# A nanobody interface on MJ0435, one substitution at a time

The target is MJ0435, a putative protein adenylyltransferase. The site considered here combines one face of a helix, the loop that follows it, and neighbouring strands that include the end of the chain.

Target sequence: MNINEIKRKIIPILLKHGVKRASIFGSYARNEQKETSDIDILVEFGEGKSLLDLVRLKYELEEVLGKEVDVLTYNSIHPLLKDRILNEAVDVL

Starting nanobody (VHH): QLQLVESGGGLVQAGGSMRLSCAASRNVDNYVMGWHRQAPGKQRELVAKIYEGFSLYADSVKGRFTISRDNTKNTVYLQMNSLKVEDTAVYYCAARDTGRGIDYWGQGTQVTVSS

Co-folded model of the target and the binder:
């Protein structure tokens, strides 16, 4: 599954869950992914969202993609990794 | 290159309605289309997005604004009801190509809501 297929599959789910902005990072953004690679996604929720909303989003993404998905918010990026992650990120939403 | 042209802005009294249109210069079926706005002295903010019949709204406009699209006309609409003075802003149409990740923006249209 290439990155463009991932984008098209996840956009409806992201909108359904109130995600205002999203990007793919990690091995899929760098085109270094293997079959066992996780899909790494950055999201920005609208107001009123909680950690439970993040977990619900993660599980629905994993169901649709058939792969393990790591979901991170832009505010939770470790400061030492921020430039690397944001520079490699491929915008989705 | 994709061009986006907004129309329908202007002056309206609080409580009124207005419909914005965004005409695209070519087919946008595979684009995430949206509206953003920038009020005086504020940062540009998302108003609404639409993709394949799925839509998302900023909390400040939920229940009052409706985004829609007509793919046969390559046009995206924003129906704004129950307008408030706080809705005064320049409204921008935006498009994101899902394949290439390139953003396109219109020139903006002024919406002014008077009390």
């Amino acid at each position: 599954m290439n990155i463009n297929e991932i984008k098209r599959k996840i956009i409806p789910i992201l909108l359904k869950h109130g995600v205002k902005r999203a990007s793919i990072f990690g091995s899929y953004a760098r085109n270094e992914q293997k079959e066992t690679s996780d899909i790494d996604i950055l999201v920005e929720f609208g107001e009123g969202k909680s950690l439970l909303d993040l977990v619900r989003l993660k599980y629905e993404l994993e169901e649709v993609l058939g792969k393990e998905v790591d979901v991170l918010t832009y505010n939770s990026i470790h400061p030492l990794l921020k430039d690397r992650i944001l520079n490699e990120a491929v915008d989705v939403l | 290159q994709l061009q986006l042209v907004e129309s329908g802005g202007g002056l309206v009294q609080a409580g009124g309605s207005m419909r914005l249109s965004c005409a695209a210069s070519r087919n946008v079926d595979n684009y995430v289309m949206g509206w953003h706005r920038q009020a005086p002295g504020k940062q540009r903010e998302l108003v609404a997005k639409i993709y394949e019949g799925f839509s998302l709204y900023a909390d400040s406009v939920k229940g009052r604004f409706t985004i829609s699209r007509d793919n046969t006309k390559n046009t995206v609409y924003l129906q704004m009801n129950s307008l408030k003075v706080e809705d005064t802003a320049v409204y921008y149409c935006a498009a994101r190509d899902t394949g290439r990740g390139i953003d396109y923006w219109g020139q903006g249209t002024q919406v002014t809501v008077s009390s």

All structures and effects on binding are a computational model's plausible estimates, and none has been measured. Numbering runs sequentially along each chain and follows no antibody scheme.

In the starting design, Tyr51, Phe54 and Leu56 of the binder's CDR2 cover target Ile11, Pro12, Leu15 and the stretch from Gly18 to Lys20. Val32 of CDR1 touches target Ile11 and Leu93. In CDR3, Arg96 forms a salt bridge with target Asp91, and Thr98 makes a backbone hydrogen bond to target Lys7. Each design adds a substitution to the current lead, meaning the best design so far, and is compared with it.

## CDR2 along the helix and loop

L56H is expected to reduce affinity. In the starting design, binder Leu56 rests against target Leu15, Gly18, Val19 and Lys20. Histidine is flatter and more polar and may fit this surface poorly, but the variant cannot be placed reliably, so its contacts are unknown. Leucine stays.

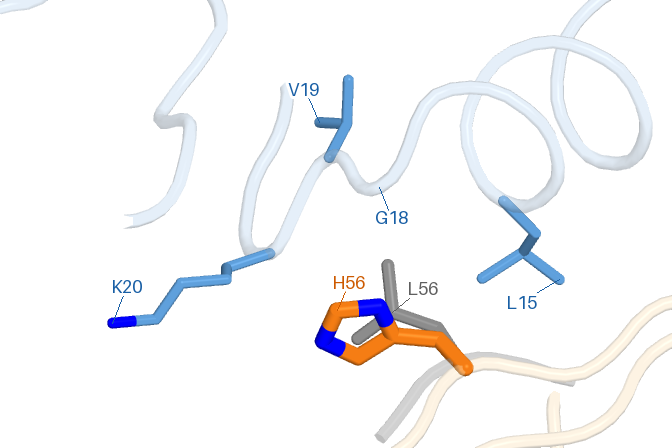
L56H beside target Leu15, Gly18, Val19 and Lys20, with the old side chain in gray, the new one in orange and target residues in blue. Here and below, any dashes link polar atoms that lie close in one sampled model; some don't hold up in repeat predictions, and the text doesn't count them.

With L56N, predicted affinity is about unchanged. Binder Asn56 still touches target Leu15 and Gly18, gives up leucine's packing on Val19 and Lys20, and hydrogen-bonds to the backbone of Leu15 and Val19. Those bonds plausibly repay the lost packing, so polarity alone is unlikely to explain the histidine result. With no net gain, the current lead keeps Leu56.

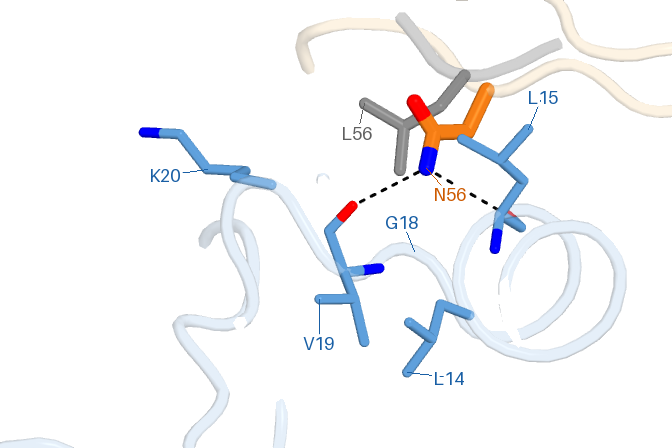
L56N with target Leu14, Leu15, Gly18, Val19 and Lys20.

The next substitution, K49Y, is expected to hurt. Binder Lys49 donates a hydrogen bond to the backbone of target Lys20, which a rigid tyrosine ring may be unable to reach in the same way. The variant yields no dependable pose to confirm this, and it is set aside.

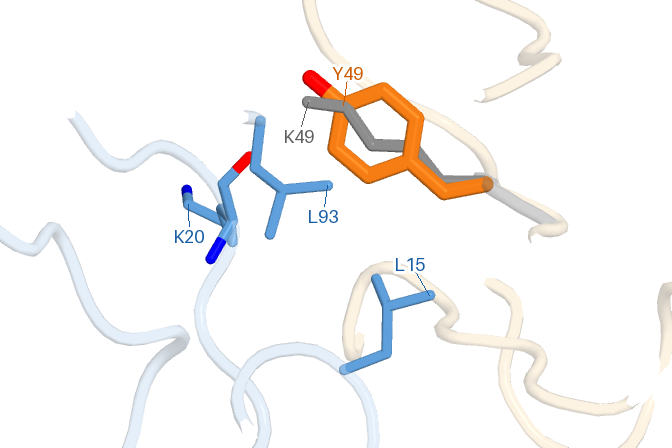
K49Y laid onto the earlier design's pose, with target Leu15, Lys20 and Leu93.

A drop in affinity is expected from F54L. The ring of binder Phe54 lies over target Pro12 and Leu15, a nonpolar patch on the helix. Leucine is also hydrophobic but lacks that broad, flat face, which suggests that shape matters here. Its actual placement is uncertain, and Phe54 is retained.

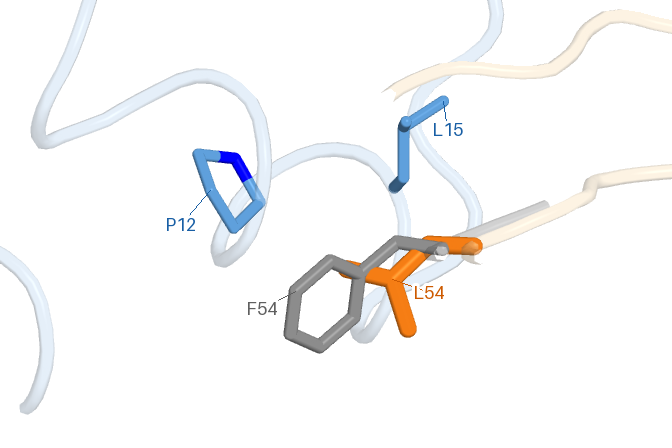
F54L next to target Pro12 and Leu15.

## Along the helix face

G99L, in CDR3, is expected to make little difference. Binder Gly99 only grazes target Asn4 and Lys7, whereas Leu99 settles against Asn4. A leucine probably gains little from covering a polar side chain, so an added contact need not mean a better design. Glycine remains in the current lead.

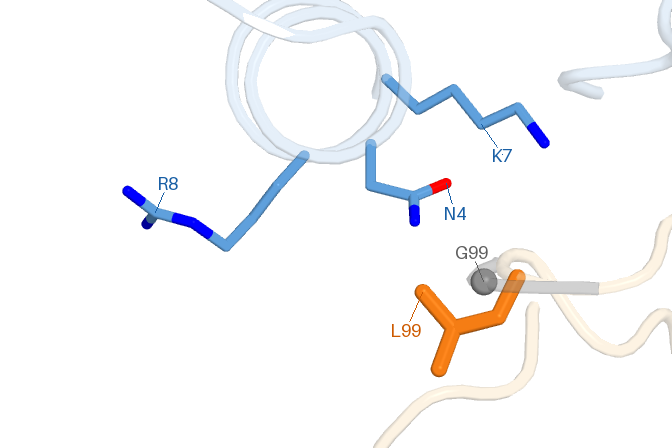
G99L near target Asn4, Lys7 and Arg8.

Back in CDR2, Y51Q is expected to reduce affinity. Binder Tyr51 covers target Ile11 and Pro12. Glutamine can form hydrogen bonds but has no ring to lay across these nonpolar residues, which is a possible cause, although the modelled complex is too uncertain to show it. The substitution is dropped.

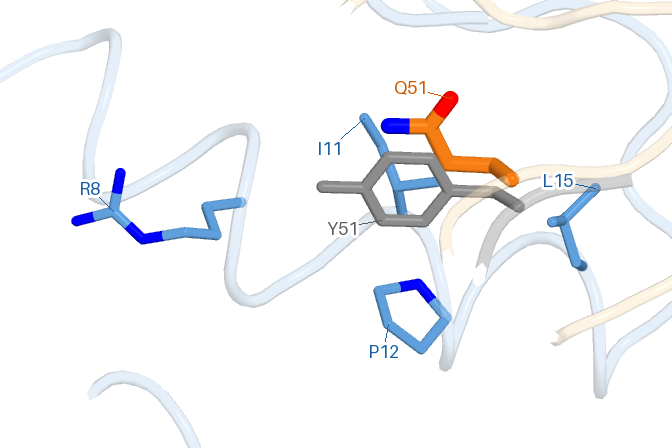
Y51Q with target Arg8, Ile11, Pro12 and Leu15.

F54W is expected to hurt binding. It puts a larger ring system where binder Phe54 meets target Pro12 and Leu15, and no trustworthy arrangement of the complex emerges. Together with the leucine result, this suggests that the patch prefers a ring of a particular size over hydrophobic bulk in general. The starting design is still the current lead.

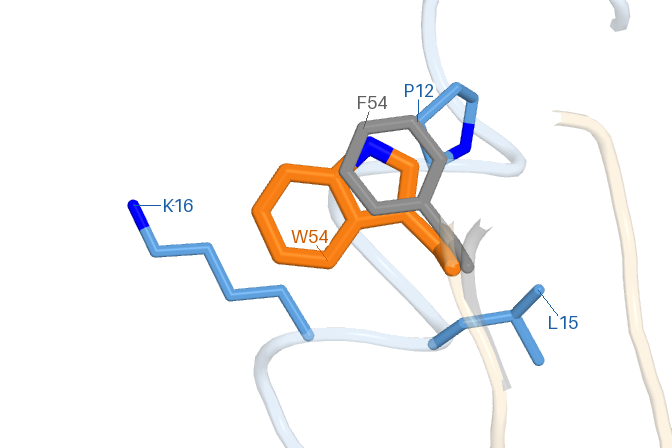
F54W beside target Pro12, Leu15 and Lys16.

## CDR1, CDR3 and the rim of the site

N30D, in CDR1, is expected to enhance affinity. Binder Asn30 has no lasting contact with the target, while Asp30 lies against target Arg8 and forms a salt bridge with it. Asparagine and aspartate are nearly the same size and shape, so the new negative charge is the likely source of the gain. This design becomes the current lead.

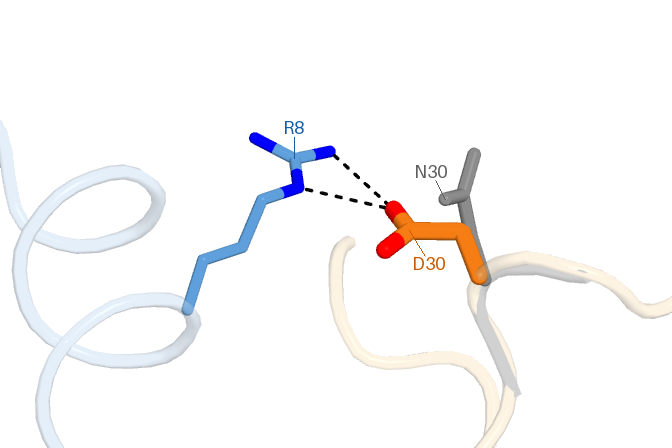
N30D with target Arg8.

In CDR3, D103Q is expected to help. Neither Asp103 nor Gln103 of the binder touches the target consistently. Elsewhere, binder Arg96 trades its hydrogen bond to the backbone of target Leu93 for packing against that residue, and binder Leu56 loses touch with target Val19. These shifts do not clearly explain the gain. The current lead now carries N30D+D103Q.

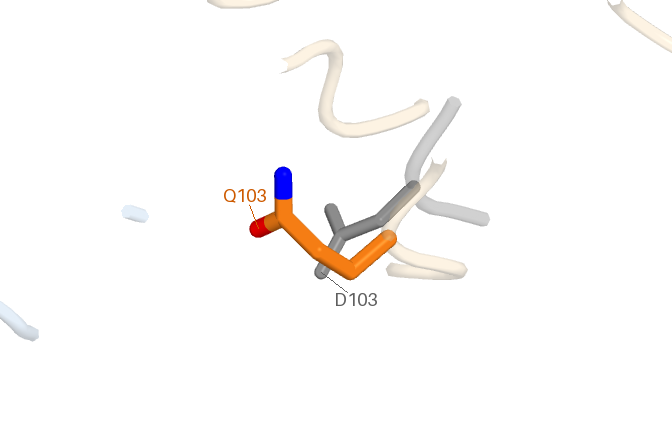
D103Q, with no target residue close enough to be drawn.

For V32I, in CDR1, the expected effect is reduced affinity. Binder Ile32 contacts target Ile11 and Leu93 just as valine does, but the backbone hydrogen bond from binder Thr98 to target Lys7 disappears. One reading is that the extra carbon crowds an already filled space and nudges CDR3 away from the helix. Val32 is kept.

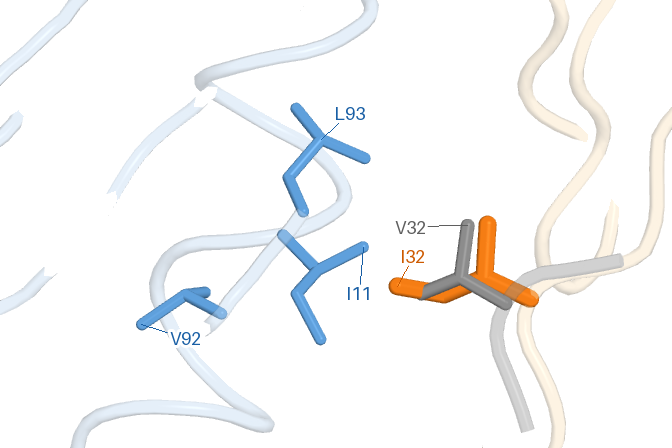
V32I among target Ile11, Val92 and Leu93.

## The nonpolar patch from Ile11 to Leu15

F54R is expected to reduce affinity sharply. Binder Arg54 still reaches target Pro12 and Leu15, but it also lies against target Lys16, bringing positive charges close together. Repulsion on top of the loss of the aromatic ring would explain why arginine costs so much. The current lead is unchanged.

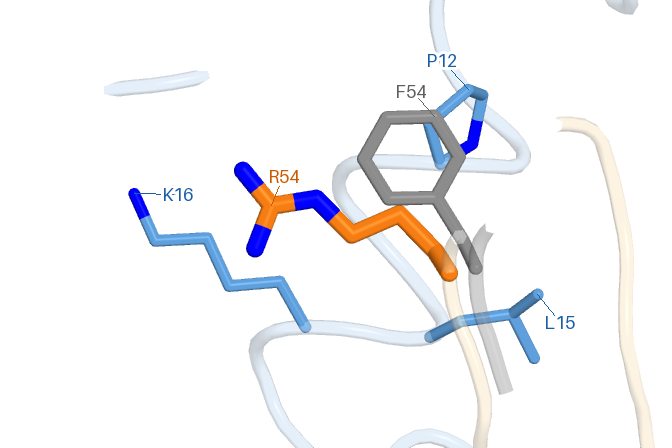
F54R with target Pro12, Leu15 and Lys16.

The L56G substitution is expected to hurt a great deal. In the current lead, binder Leu56 contacts target Leu15, Gly18 and Lys20, whereas glycine only brushes Leu15. Binder Phe54 also loses its hold on that leucine. Position 56 therefore seems to need a side chain that fits the loop, as leucine and asparagine do, and it may help seat Phe54 as well. Leu56 stays.

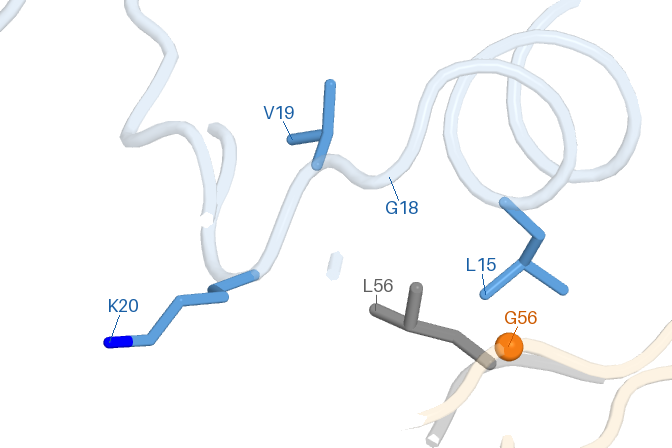
L56G beside target Leu15, Gly18, Val19 and Lys20.

T98V, in CDR3, is expected to enhance affinity. In the current lead, binder Thr98 offers just its backbone hydrogen bond to target Lys7. Val98 preserves that bond and adds packing against target Lys7 and Ile11. Valine has threonine's branched shape with a methyl in place of the hydroxyl, which probably suits isoleucine and the hydrocarbon stem of lysine better. The current lead becomes N30D+T98V+D103Q.

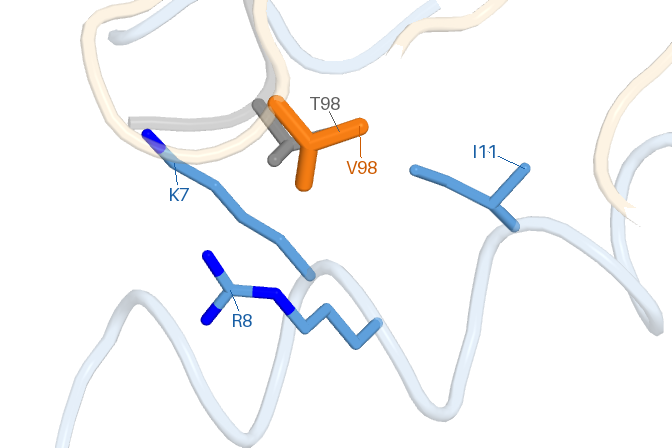
T98V with target Lys7, Arg8 and Ile11.

In CDR2, Y51F is expected to hurt. Binder Phe51 covers target Ile11 and Pro12 as tyrosine does, so the contacts do not account for the loss. Since glutamine also fares worse here, both the ring and its hydroxyl appear to matter, though no partner for the hydroxyl is evident. Tyr51 is retained.

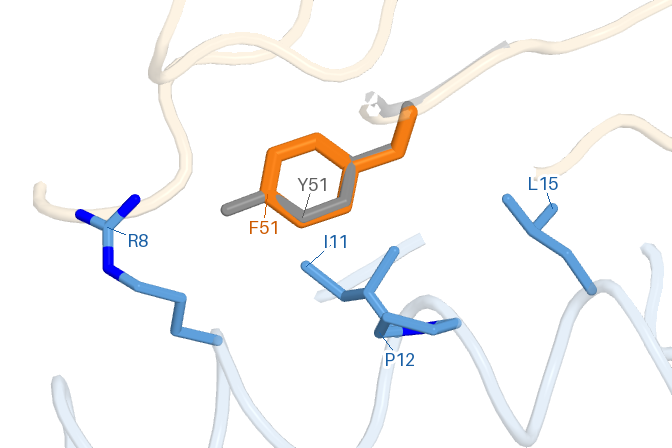
Y51F near target Arg8, Ile11, Pro12 and Leu15.

F54Y leaves expected affinity essentially where it is. Binder Tyr54 sits on target Pro12 and Leu15 as phenylalanine does. The shared six-membered ring seems to do the work, and the hydroxyl that appears to matter at position 51 is neutral here. The current lead keeps Phe54.

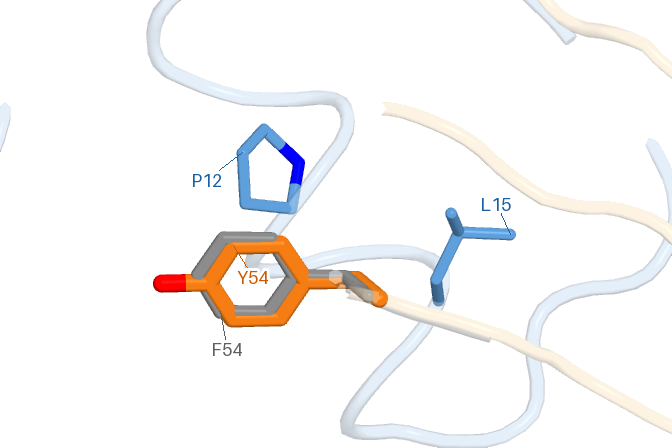
F54Y against target Pro12 and Leu15.

With F54G, a large reduction in affinity is expected. Binder Gly54 scarcely reaches target Pro12 and Leu15, and the nanobody shifts on the target. Binder Val32 parts from target Leu93, while binder Leu46 loses its packing on target Lys20 and binder Lys49 its hydrogen bond to that residue's backbone. Such widespread losses suggest that the ring helps orient the whole binder. The substitution is not carried forward.

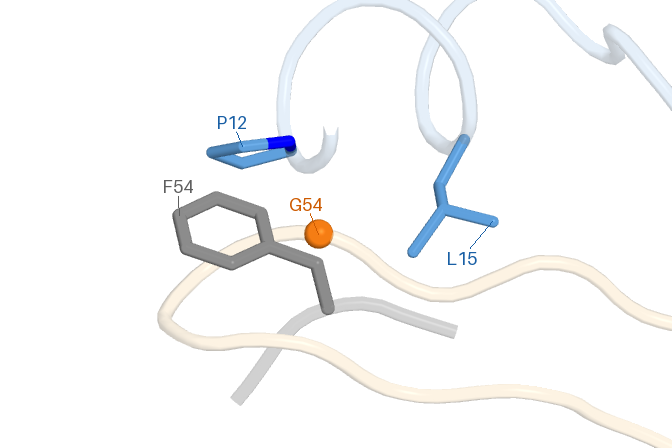
F54G with target Pro12 and Leu15.

## The whole interface

The best design overall is N30D+T98V+D103Q. Its predicted affinity is far better than that of the starting design, and its interface is modelled with confidence.

Final nanobody: QLQLVESGGGLVQAGGSMRLSCAASRNVDDYVMGWHRQAPGKQRELVAKIYEGFSLYADSVKGRFTISRDNTKNTVYLQMNSLKVEDTAVYYCAARDVGRGIQYWGQGTQVTVSS

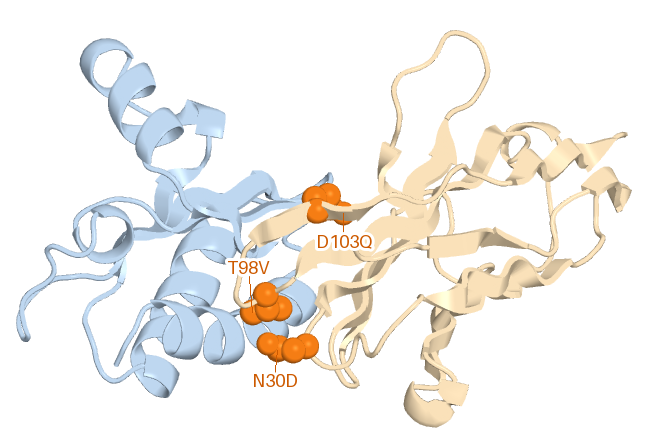
The whole final complex, with the target in pale blue, the binder in pale orange and the side chains that differ from the start as orange spheres.

The predictions favor a binder that covers target Ile11, Pro12 and Leu15 with closely fitted side chains. On the binder, that means tyrosine at 51, phenylalanine or tyrosine at 54, and compact valines at 32 and 98. Position 56 can engage the adjoining target loop either by packing, with leucine, or through hydrogen bonds to its backbone, with asparagine.

Around this nonpolar centre, the favored design makes polar links: binder Asp30 to target Arg8, binder Lys49 to the backbone of target Lys20, and the CDR3 backbone to target Lys7. Binder Arg96 also pairs with target Asp91, though no substitution tests its contribution. Glutamine is preferred to aspartate at binder position 103, for reasons the contacts leave open.

The predictions argue most strongly against glycine at binder position 54 or 56, and against arginine at 54, next to target Lys16. They also disfavor extra bulk at 32, tyrosine at 49, loss of the ring or hydroxyl at 51, leucine or tryptophan at 54, and histidine at 56.